Side-chain swaps in a nanobody against a Vagococcus DUF1617 family protein

The target is a DUF1617 family protein from Vagococcus, or possibly one domain of it: MLLNLKNKQLVSIINFLNKLELKTKESRSRSKLSNLFTEKLEELQRDEKDLLVRFSNKDGEGNPVMIGQNYDIPQETENEWIEERTALLNETISVDCSELKVHTERLTSVLNELDMILKDEDAIAYDVLLDQLEKEGDE

The starting nanobody, numbered sequentially along its chain: QVQLQESGGGLVQAGGSLRLSCAVSGISFDLALIYWYRQAPGKQRELVAIIYTPIGTRYADSAKGRFTISRDNTKNTVYLQMDNLKPEDTAVYYCNARLDGEDYWGQGTQVTVSS

Predicted starting complex, target first:
């Protein structure tokens, strides 16, 4: 089973999953899925850092100029950086759950029986995740 | 729905400090770019500082060395620490969140610096 997500959805899905109060088996299944999403989030964070480095001011040796611990992005290239970051955030990624069938099935059952009030980012994360988990069986 | 709520403004004497807060809800806070602007009476709104990520910021020249922008993703809050305040810093301060080409604005908080 492949879950098709946009990069921008990863943080809210991980945060939503981490809020769930679950029994031991269900908590293990949540952690297995959350770990896969975290791996993709780490890829996104590396790609975001690469964009910061690419668009930051450079010194005479080509190294990024830092202001304290922060990259210095010049005003004249800020719009291009925003465009590249927006494109990165809207890229669709595939999360491979083919070896986690028991855990995806258990988490799907948890989400369908969930007894909590959802709003804002949590409601969106719930919908996105459940739609992907229920779209169809393994291919 | 997106909501931005500024707080922490007030009256302060020159040389003093204030810490502004912007609480953000209804948007993917970790992904949003957060801007602080200010607008003095009769003037155009001007940039003060931006926080792109926890490690990516930009400051207007008038703010460098005196103001520090930061974010706490566990509280969905952005801060603007303003030190060594001057009468010319008097303005309404606005936070703005940008994500996916959309802008969201708070109502503003008044900062008044007396001599």
């Amino acid at each position: 089973m492949l879950l098709n997500l946009k990069n921008k959805q990863l943080v809210s899905i991980i945060n939503f999953l981490n809020k769930l109060e679950l029994k031991t088996k269900e908590s293990r299944s949540r952690s297995k899925l959350s770990n896969l999403f975290t791996e993709k989030l780490e890829e996104l964070q590396r790609d975001e850092k690469d964009l910061l480095v690419r668009f930051s001011n450079k010194d005479g040796e080509g190294n990024p100029v830092m202001i304290g611990q922060n990259y210095d992005i010049p005003q004249e290239t800020e719009n291009e950086w925003i465009e590249e970051r927006t494109a990165l955030l809207n890229e669709t990624i595939s999360v491979d759950c083919s070896e986690l069938k028991v855990h995806t099935e258990r988490l799907t059952s948890v989400l369908n029986e969930l007894d909590m009030i959802l709003k804002d980012e949590d409601a969106i994360a719930y919908d996105v995740l459940l739609d992907q988990l229920e779209k169809e069986g393994d291919e | 729905q997106v909501q931005l709520q500024e707080s922490g403004g007030g009256l302060v004497q020159a040389g003093g400090s204030l810490r502004l807060s912007c609480a953000v809800s209804g948007i993917s806070f970790d992904l949003a770019l957060i801007y602080w602007y200010r607008q003095a009476p009769g003037k155009q709104r001007e940039l003060v500082a931006i926080i792109y990520t926890p490690i990516g910021t930009r400051y207007a020249d008038s703010a460098k060395g005196r103001f520090t922008i930061s974010r706490d993703n566990t509280k969905n809050t952005v801060y603007l620490q303003m030190d060594n305040l001057k009468p010319e810093d008097t303005a309404v301060y606005y936070c703005n969140a940008r994500l996916d080409g959309e802008d969201y604005w708070g109502q503003g908080t008044q900062v008044t610096v007396s001599s």

Every structure and every effect on binding described here is a computed prediction, not a measurement.

Mutant 1 makes the swap Ile55Ser in the binder's CDR2. The starting design has no reliable modelled pose, so Ile55 has no contacts to describe. Does the swap bring stronger predicted binding?

Result: Yes, predicted binding is stronger. The binder now takes a definite position, with the backbone of Ser55 hydrogen-bonded to that of Tyr71 in a target loop. A small polar residue may allow this pairing more readily than a branched, greasy one. This mutant becomes the working design.

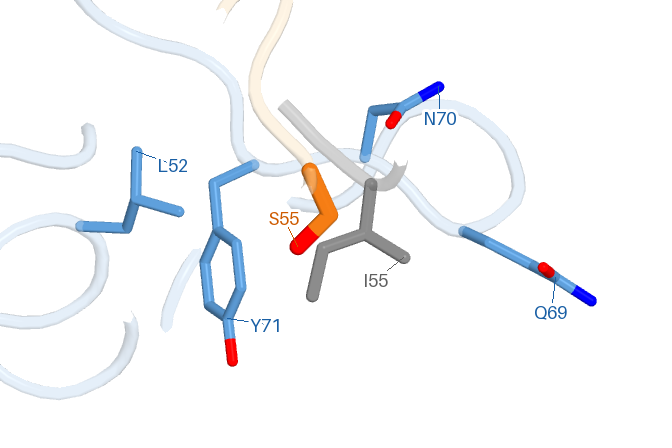
Ile55Ser near target Leu52, Asn70 and Tyr71, with the old side chain gray, the new one orange and target residues blue. These views use one predicted model apiece and draw its polar contacts as dashes; a bond that most other predictions lack is treated as absent in the text.

Mutant 2 makes the swap Ser28Tyr in CDR1, where the serine hydrogen-bonds to target Glu121. Would it be predicted to bind any differently from the working design?

Result: Yes, much more weakly. The model no longer places the binder reliably. The aromatic ring is probably too bulky for this spot.

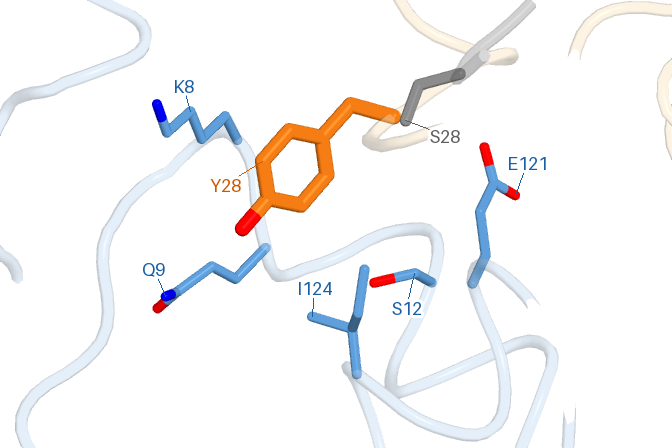
Ser28Tyr with target Lys8, Ser12, Glu121 and Ile124.

Mutant 3 carries Arg58Glu in CDR2. The arginine lies against target Pro74 and Gln75 and forms a salt bridge with Glu78. Would predicted binding suffer?

Result: Yes, severely, and the pose becomes uncertain. Reversing the charge likely turns attraction to Glu78 into repulsion, and the shorter side chain may also cover less of the target loop.

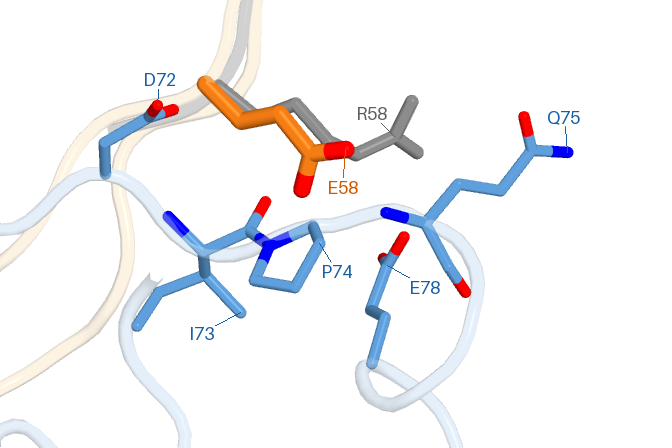
Arg58Glu, laid onto the earlier design's pose, with target Pro74, Gln75 and Glu78.

Mutant 4 carries Leu31Trp in CDR1. The leucine rests against target Lys8 and Leu89, and its backbone hydrogen-bonds to Arg85. Is predicted binding increased, decreased or unchanged?

Result: Decreased. No dependable pose emerges. Tryptophan is also hydrophobic, but its broad, rigid rings may not fit where leucine does.

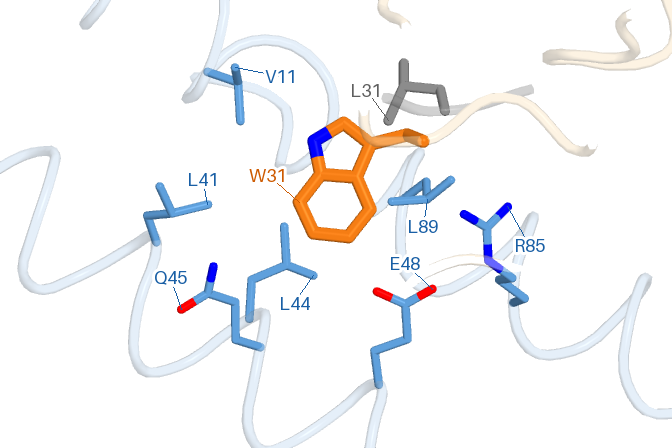
Leu31Trp with target Val11, Leu44, Arg85 and Leu89.

Mutant 5 makes the swap Gly56Arg in CDR2, where the glycine only grazes target Leu52, Asn70 and Tyr71. Does it give stronger predicted binding than the working design?

Result: No, predicted binding weakens, and the binder's placement is uncertain. Light contact need not mean spare room. Glycine may be allowing a close approach, or a backbone turn that other residues adopt with difficulty.

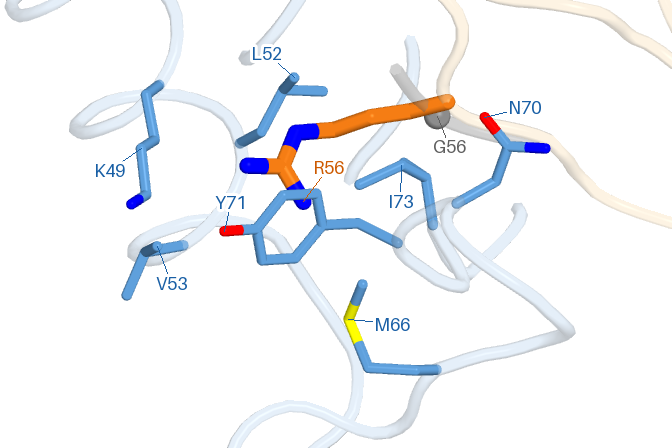
Gly56Arg, laid onto the earlier design's pose, with target Leu52, Asn70, Tyr71 and Ile73.

Mutant 6 carries Pro54Phe in CDR2. The proline sits against Glu48 and Leu52 on a target helix. Would the swap change how the binder is predicted to bind?

Result: Yes, it binds more weakly in the model, which finds no convincing pose. Proline is compact and restrains the backbone, so phenylalanine could both crowd the helix and loosen CDR2.

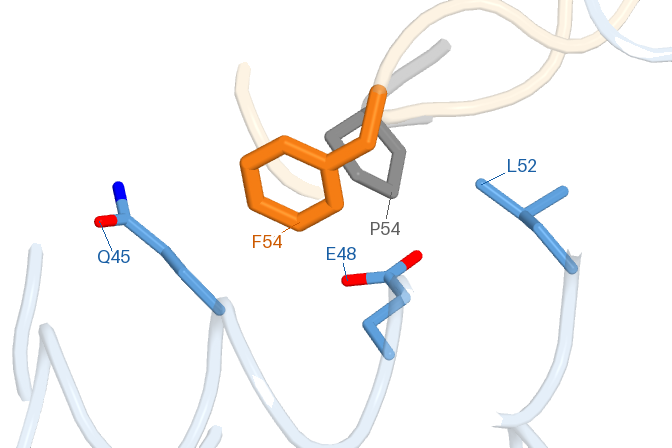
Pro54Phe with target Gln45, Glu48 and Leu52.

Mutant 7 carries Tyr52Ile in CDR2. The tyrosine nestles against target Ile73, Glu78 and Trp81 and hydrogen-bonds to Glu78. If this swap were made, would predicted binding suffer?

Result: Yes, it would, and the pose is no longer trustworthy. Isoleucine lacks both the ring and the hydroxyl, and either loss could be responsible.

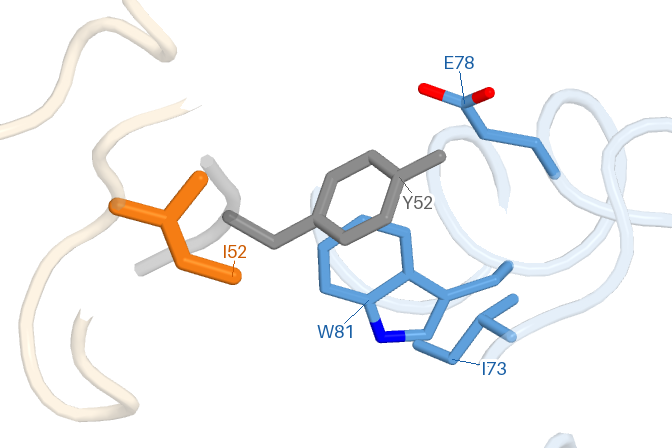
Tyr52Ile with target Ile73, Glu78 and Trp81.

Mutant 8 makes the swap Gly56Lys, again at the binder glycine that brushes target Leu52, Asn70 and Tyr71. Does predicted binding rise, fall or stay level?

Result: It falls sharply, with no reliable pose. Like arginine, lysine puts a long, positive side chain where there was none, and it probably disrupts the same close fit.

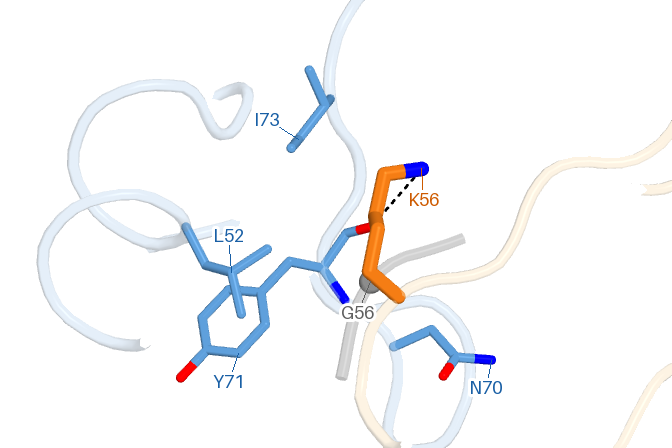
Gly56Lys with target Leu52, Asn70, Tyr71 and Ile73.

Mutant 9 carries Thr57Val in CDR2. The threonine lies against target Asn70, and its backbone hydrogen-bonds to the backbone of Tyr71 and Ile73. Does the swap strengthen predicted binding?

Result: Yes, greatly. Val57 keeps those interactions and also meets target Ile67. Valine has nearly the shape of threonine, with a methyl in place of the hydroxyl, so it likely preserves the backbone pairing while offering Ile67 a better hydrophobic partner. The working design now carries Ile55Ser and Thr57Val.

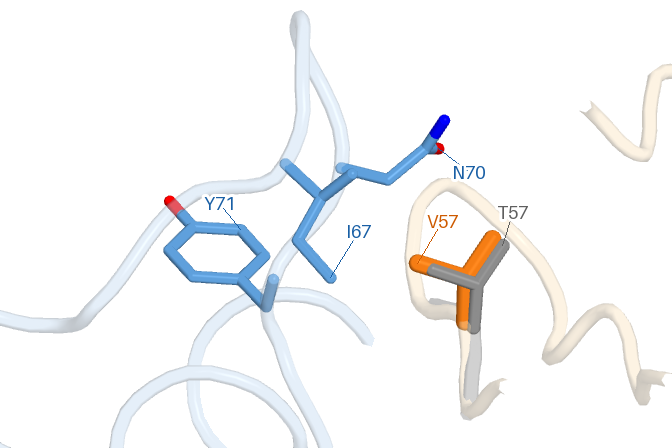
Thr57Val with target Ile67, Asn70 and Tyr71.

Mutant 10 carries Thr53Ser in CDR2, where the threonine makes only glancing contact with target Glu48, Leu52, Trp81 and Arg85. Would it be predicted to bind any differently from the working design?

Result: Yes, more weakly. Ser53 skims the same residues, so the contacts do not explain the drop. In this design, the threonine methyl may help shape the binder's loop.

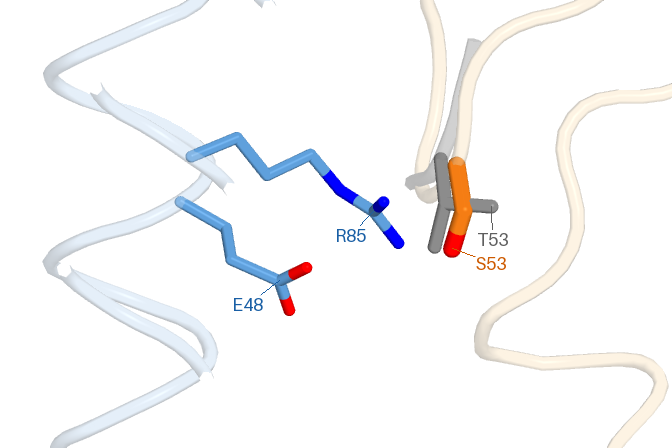
Thr53Ser with target Glu48 and Arg85.

Mutant 11 makes the swap Ser28Ala in CDR1. In the current working design, the serine hydrogen-bonds to target Glu121 through its backbone. Would predicted binding suffer?

Result: No, it holds about steady. Ala28 makes the same backbone bond, so the hydroxyl appears dispensable. Together with the tyrosine mutant, this suggests that small size is what counts here. The working design keeps Ser28.

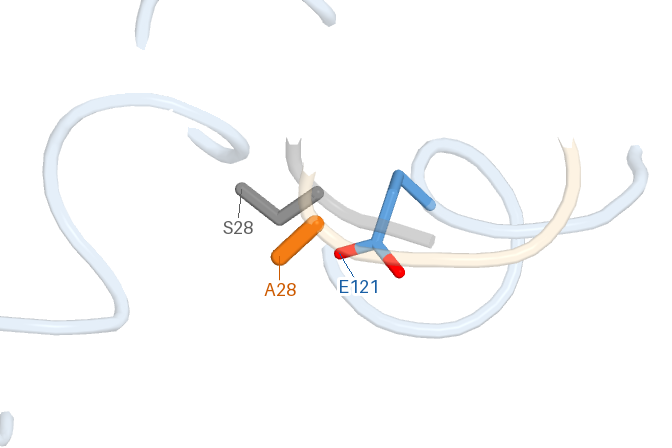
Ser28Ala with target Glu121.

Mutant 12 carries Gly56Tyr. The binder's glycine now lies in light contact with target Ile73 as well as Leu52, Asn70 and Tyr71. Is predicted binding increased, decreased or unchanged?

Result: Greatly decreased, and the model cannot settle on a pose. Tyrosine is uncharged, so positive charge is unlikely to be the whole trouble with arginine and lysine. Bulk or backbone strain would account for all of them.

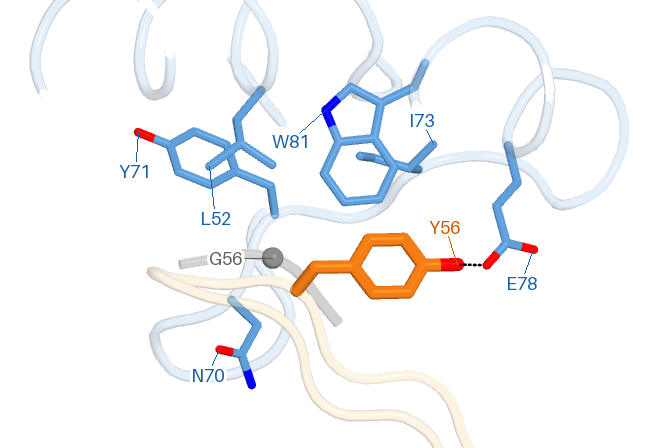
Gly56Tyr with target Leu52, Tyr71, Ile73 and Trp81.

Mutant 13 carries Ser55Ala, at the CDR2 serine whose backbone pairs with that of target Tyr71. Does the swap bring stronger predicted binding?

Result: No, predicted binding weakens. Ala55 retains the backbone bond, leaving no obvious cause among the contacts. Serine outperforms both isoleucine and alanine, which suggests that its polar hydroxyl matters, perhaps by steadying the turn or suiting a position exposed to water.

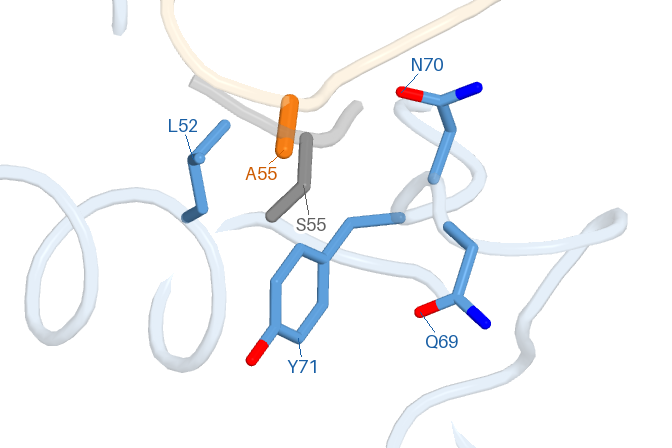
Ser55Ala with target Leu52, Gln69, Asn70 and Tyr71.

Mutant 14 makes the swap Gly56Asp, at the binder glycine that skims target Leu52, Asn70, Tyr71 and Ile73. Would predicted binding be any different?

Result: Yes, it is far weaker, and the binder has no dependable placement. Positive, aromatic and now short negative side chains all do worse than glycine. The simplest inference is that the position needs glycine's minimal size or its backbone freedom.

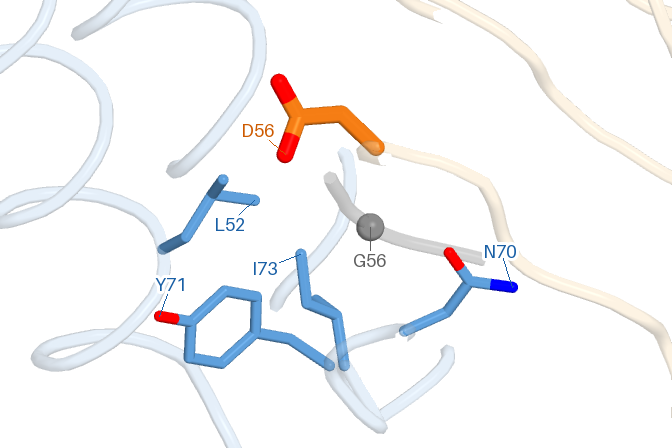
Gly56Asp with target Leu52, Asn70, Tyr71 and Ile73.

Mutant 15 carries Tyr59Leu in CDR2, where the tyrosine leans on target Ile67. If this swap were made, would predicted binding suffer?

Result: Yes, badly. Leu59 still touches Ile67, so the change is not explained by a lost partner. The flat ring may cover Ile67 better, or it may support the binder's own structure beside the paired backbone.

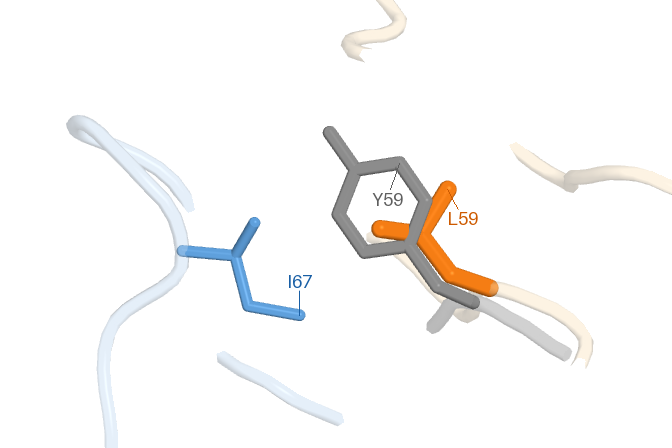
Tyr59Leu with target Ile67.

Mutant 16 carries Leu33Asp in CDR1. The leucine rests against target Trp81 and Ile82. Does predicted binding go up, go down or stay the same?

Result: It goes up. Asp33 gives up that packing and forms a salt bridge with target Arg85. Meanwhile, the backbone of binder Thr53 gains a hydrogen bond to Arg85, and the backbone of binder Leu31 loses one. Pairing the arginine's charge, with this rearrangement around it, seems to outweigh the lost hydrophobic contact. Leu33Asp joins the working design.

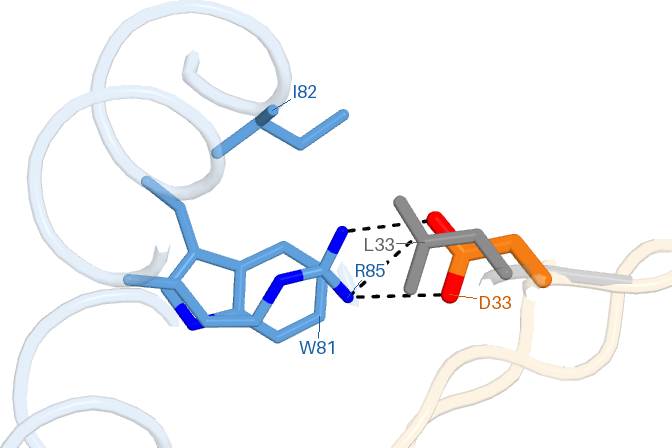
Leu33Asp with target Trp81, Ile82 and Arg85.

Mutant 17 makes the swap Thr53Ser again, now with Asp33 present and the threonine's backbone hydrogen-bonded to target Arg85. Does it give stronger predicted binding than the working design?

Result: No, the two are predicted to bind about equally. Ser53 keeps the backbone bond and adds a side-chain hydrogen bond to Arg85. Elsewhere on the binder, Leu31 regains its backbone bond to Arg85, Pro54 moves against that arginine, and Asp100 forms a salt bridge with target Lys8, but Asp33 loses its bridge to Arg85. These changes may roughly cancel. The same swap was unfavorable earlier, so its effect appears to depend on its neighbors. Thr53 stays.

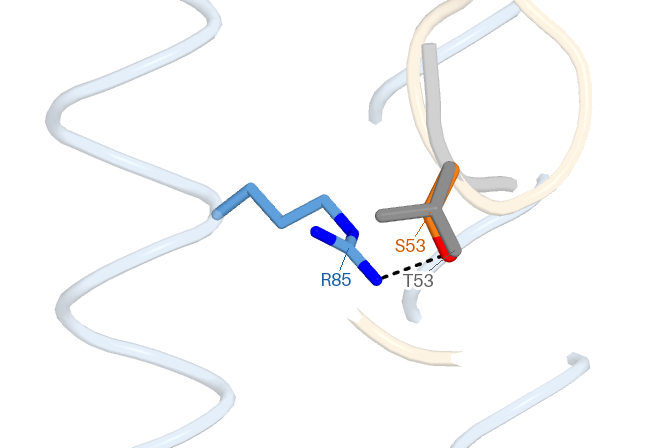
Thr53Ser with target Arg85.

The best design overall carries Leu33Asp, Ile55Ser and Thr57Val. It has a confidently modelled interface and is predicted to bind far better than the start.

Its sequence is: QVQLQESGGGLVQAGGSLRLSCAVSGISFDLADIYWYRQAPGKQRELVAIIYTPSGVRYADSAKGRFTISRDNTKNTVYLQMDNLKPEDTAVYYCNARLDGEDYWGQGTQVTVSS

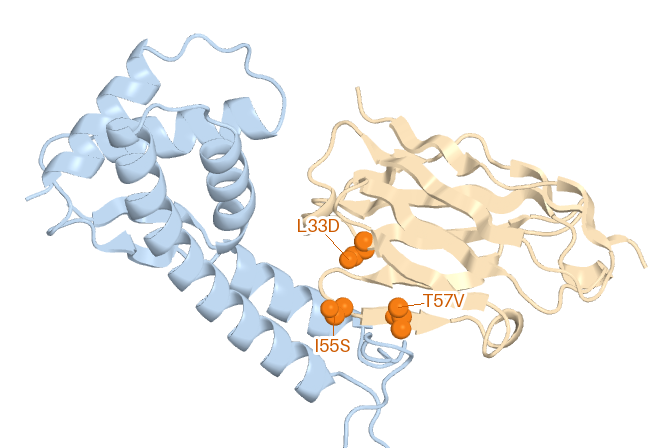
The whole final complex, with the target pale blue, the binder pale orange and the side chains that differ from the start as orange spheres.

For this target, the predictions favor a binder whose CDR2 runs along the loop from Ile67 to Gln75, pairing backbone to backbone with target Tyr71 and Ile73. On the binder, that stretch does best with a small polar serine at 55, glycine at 56 and a hydrophobic valine at 57. Val57 and the aromatic Tyr59 both lie against target Ile67.

On the neighboring helices, the predictions favor matched charges and snug packing. Target Glu78 takes a salt bridge from binder Arg58 and a hydrogen bond from binder Tyr52, whose ring meets target Ile73 and Trp81. Target Arg85 suits an aspartate at binder position 33, with Thr53 offering its backbone. The binder's compact Pro54 fits against target Glu48 and Leu52, while its Leu31 and Asp30 rest on target Lys8 and Val11, respectively.

The predictions argue against large aromatics at binder positions 28, 31 and 54, a negative charge at 58, isoleucine or alanine at 55, and aliphatic substitutes for the tyrosines at 52 and 59. At position 56, they favor glycine over every side chain tried.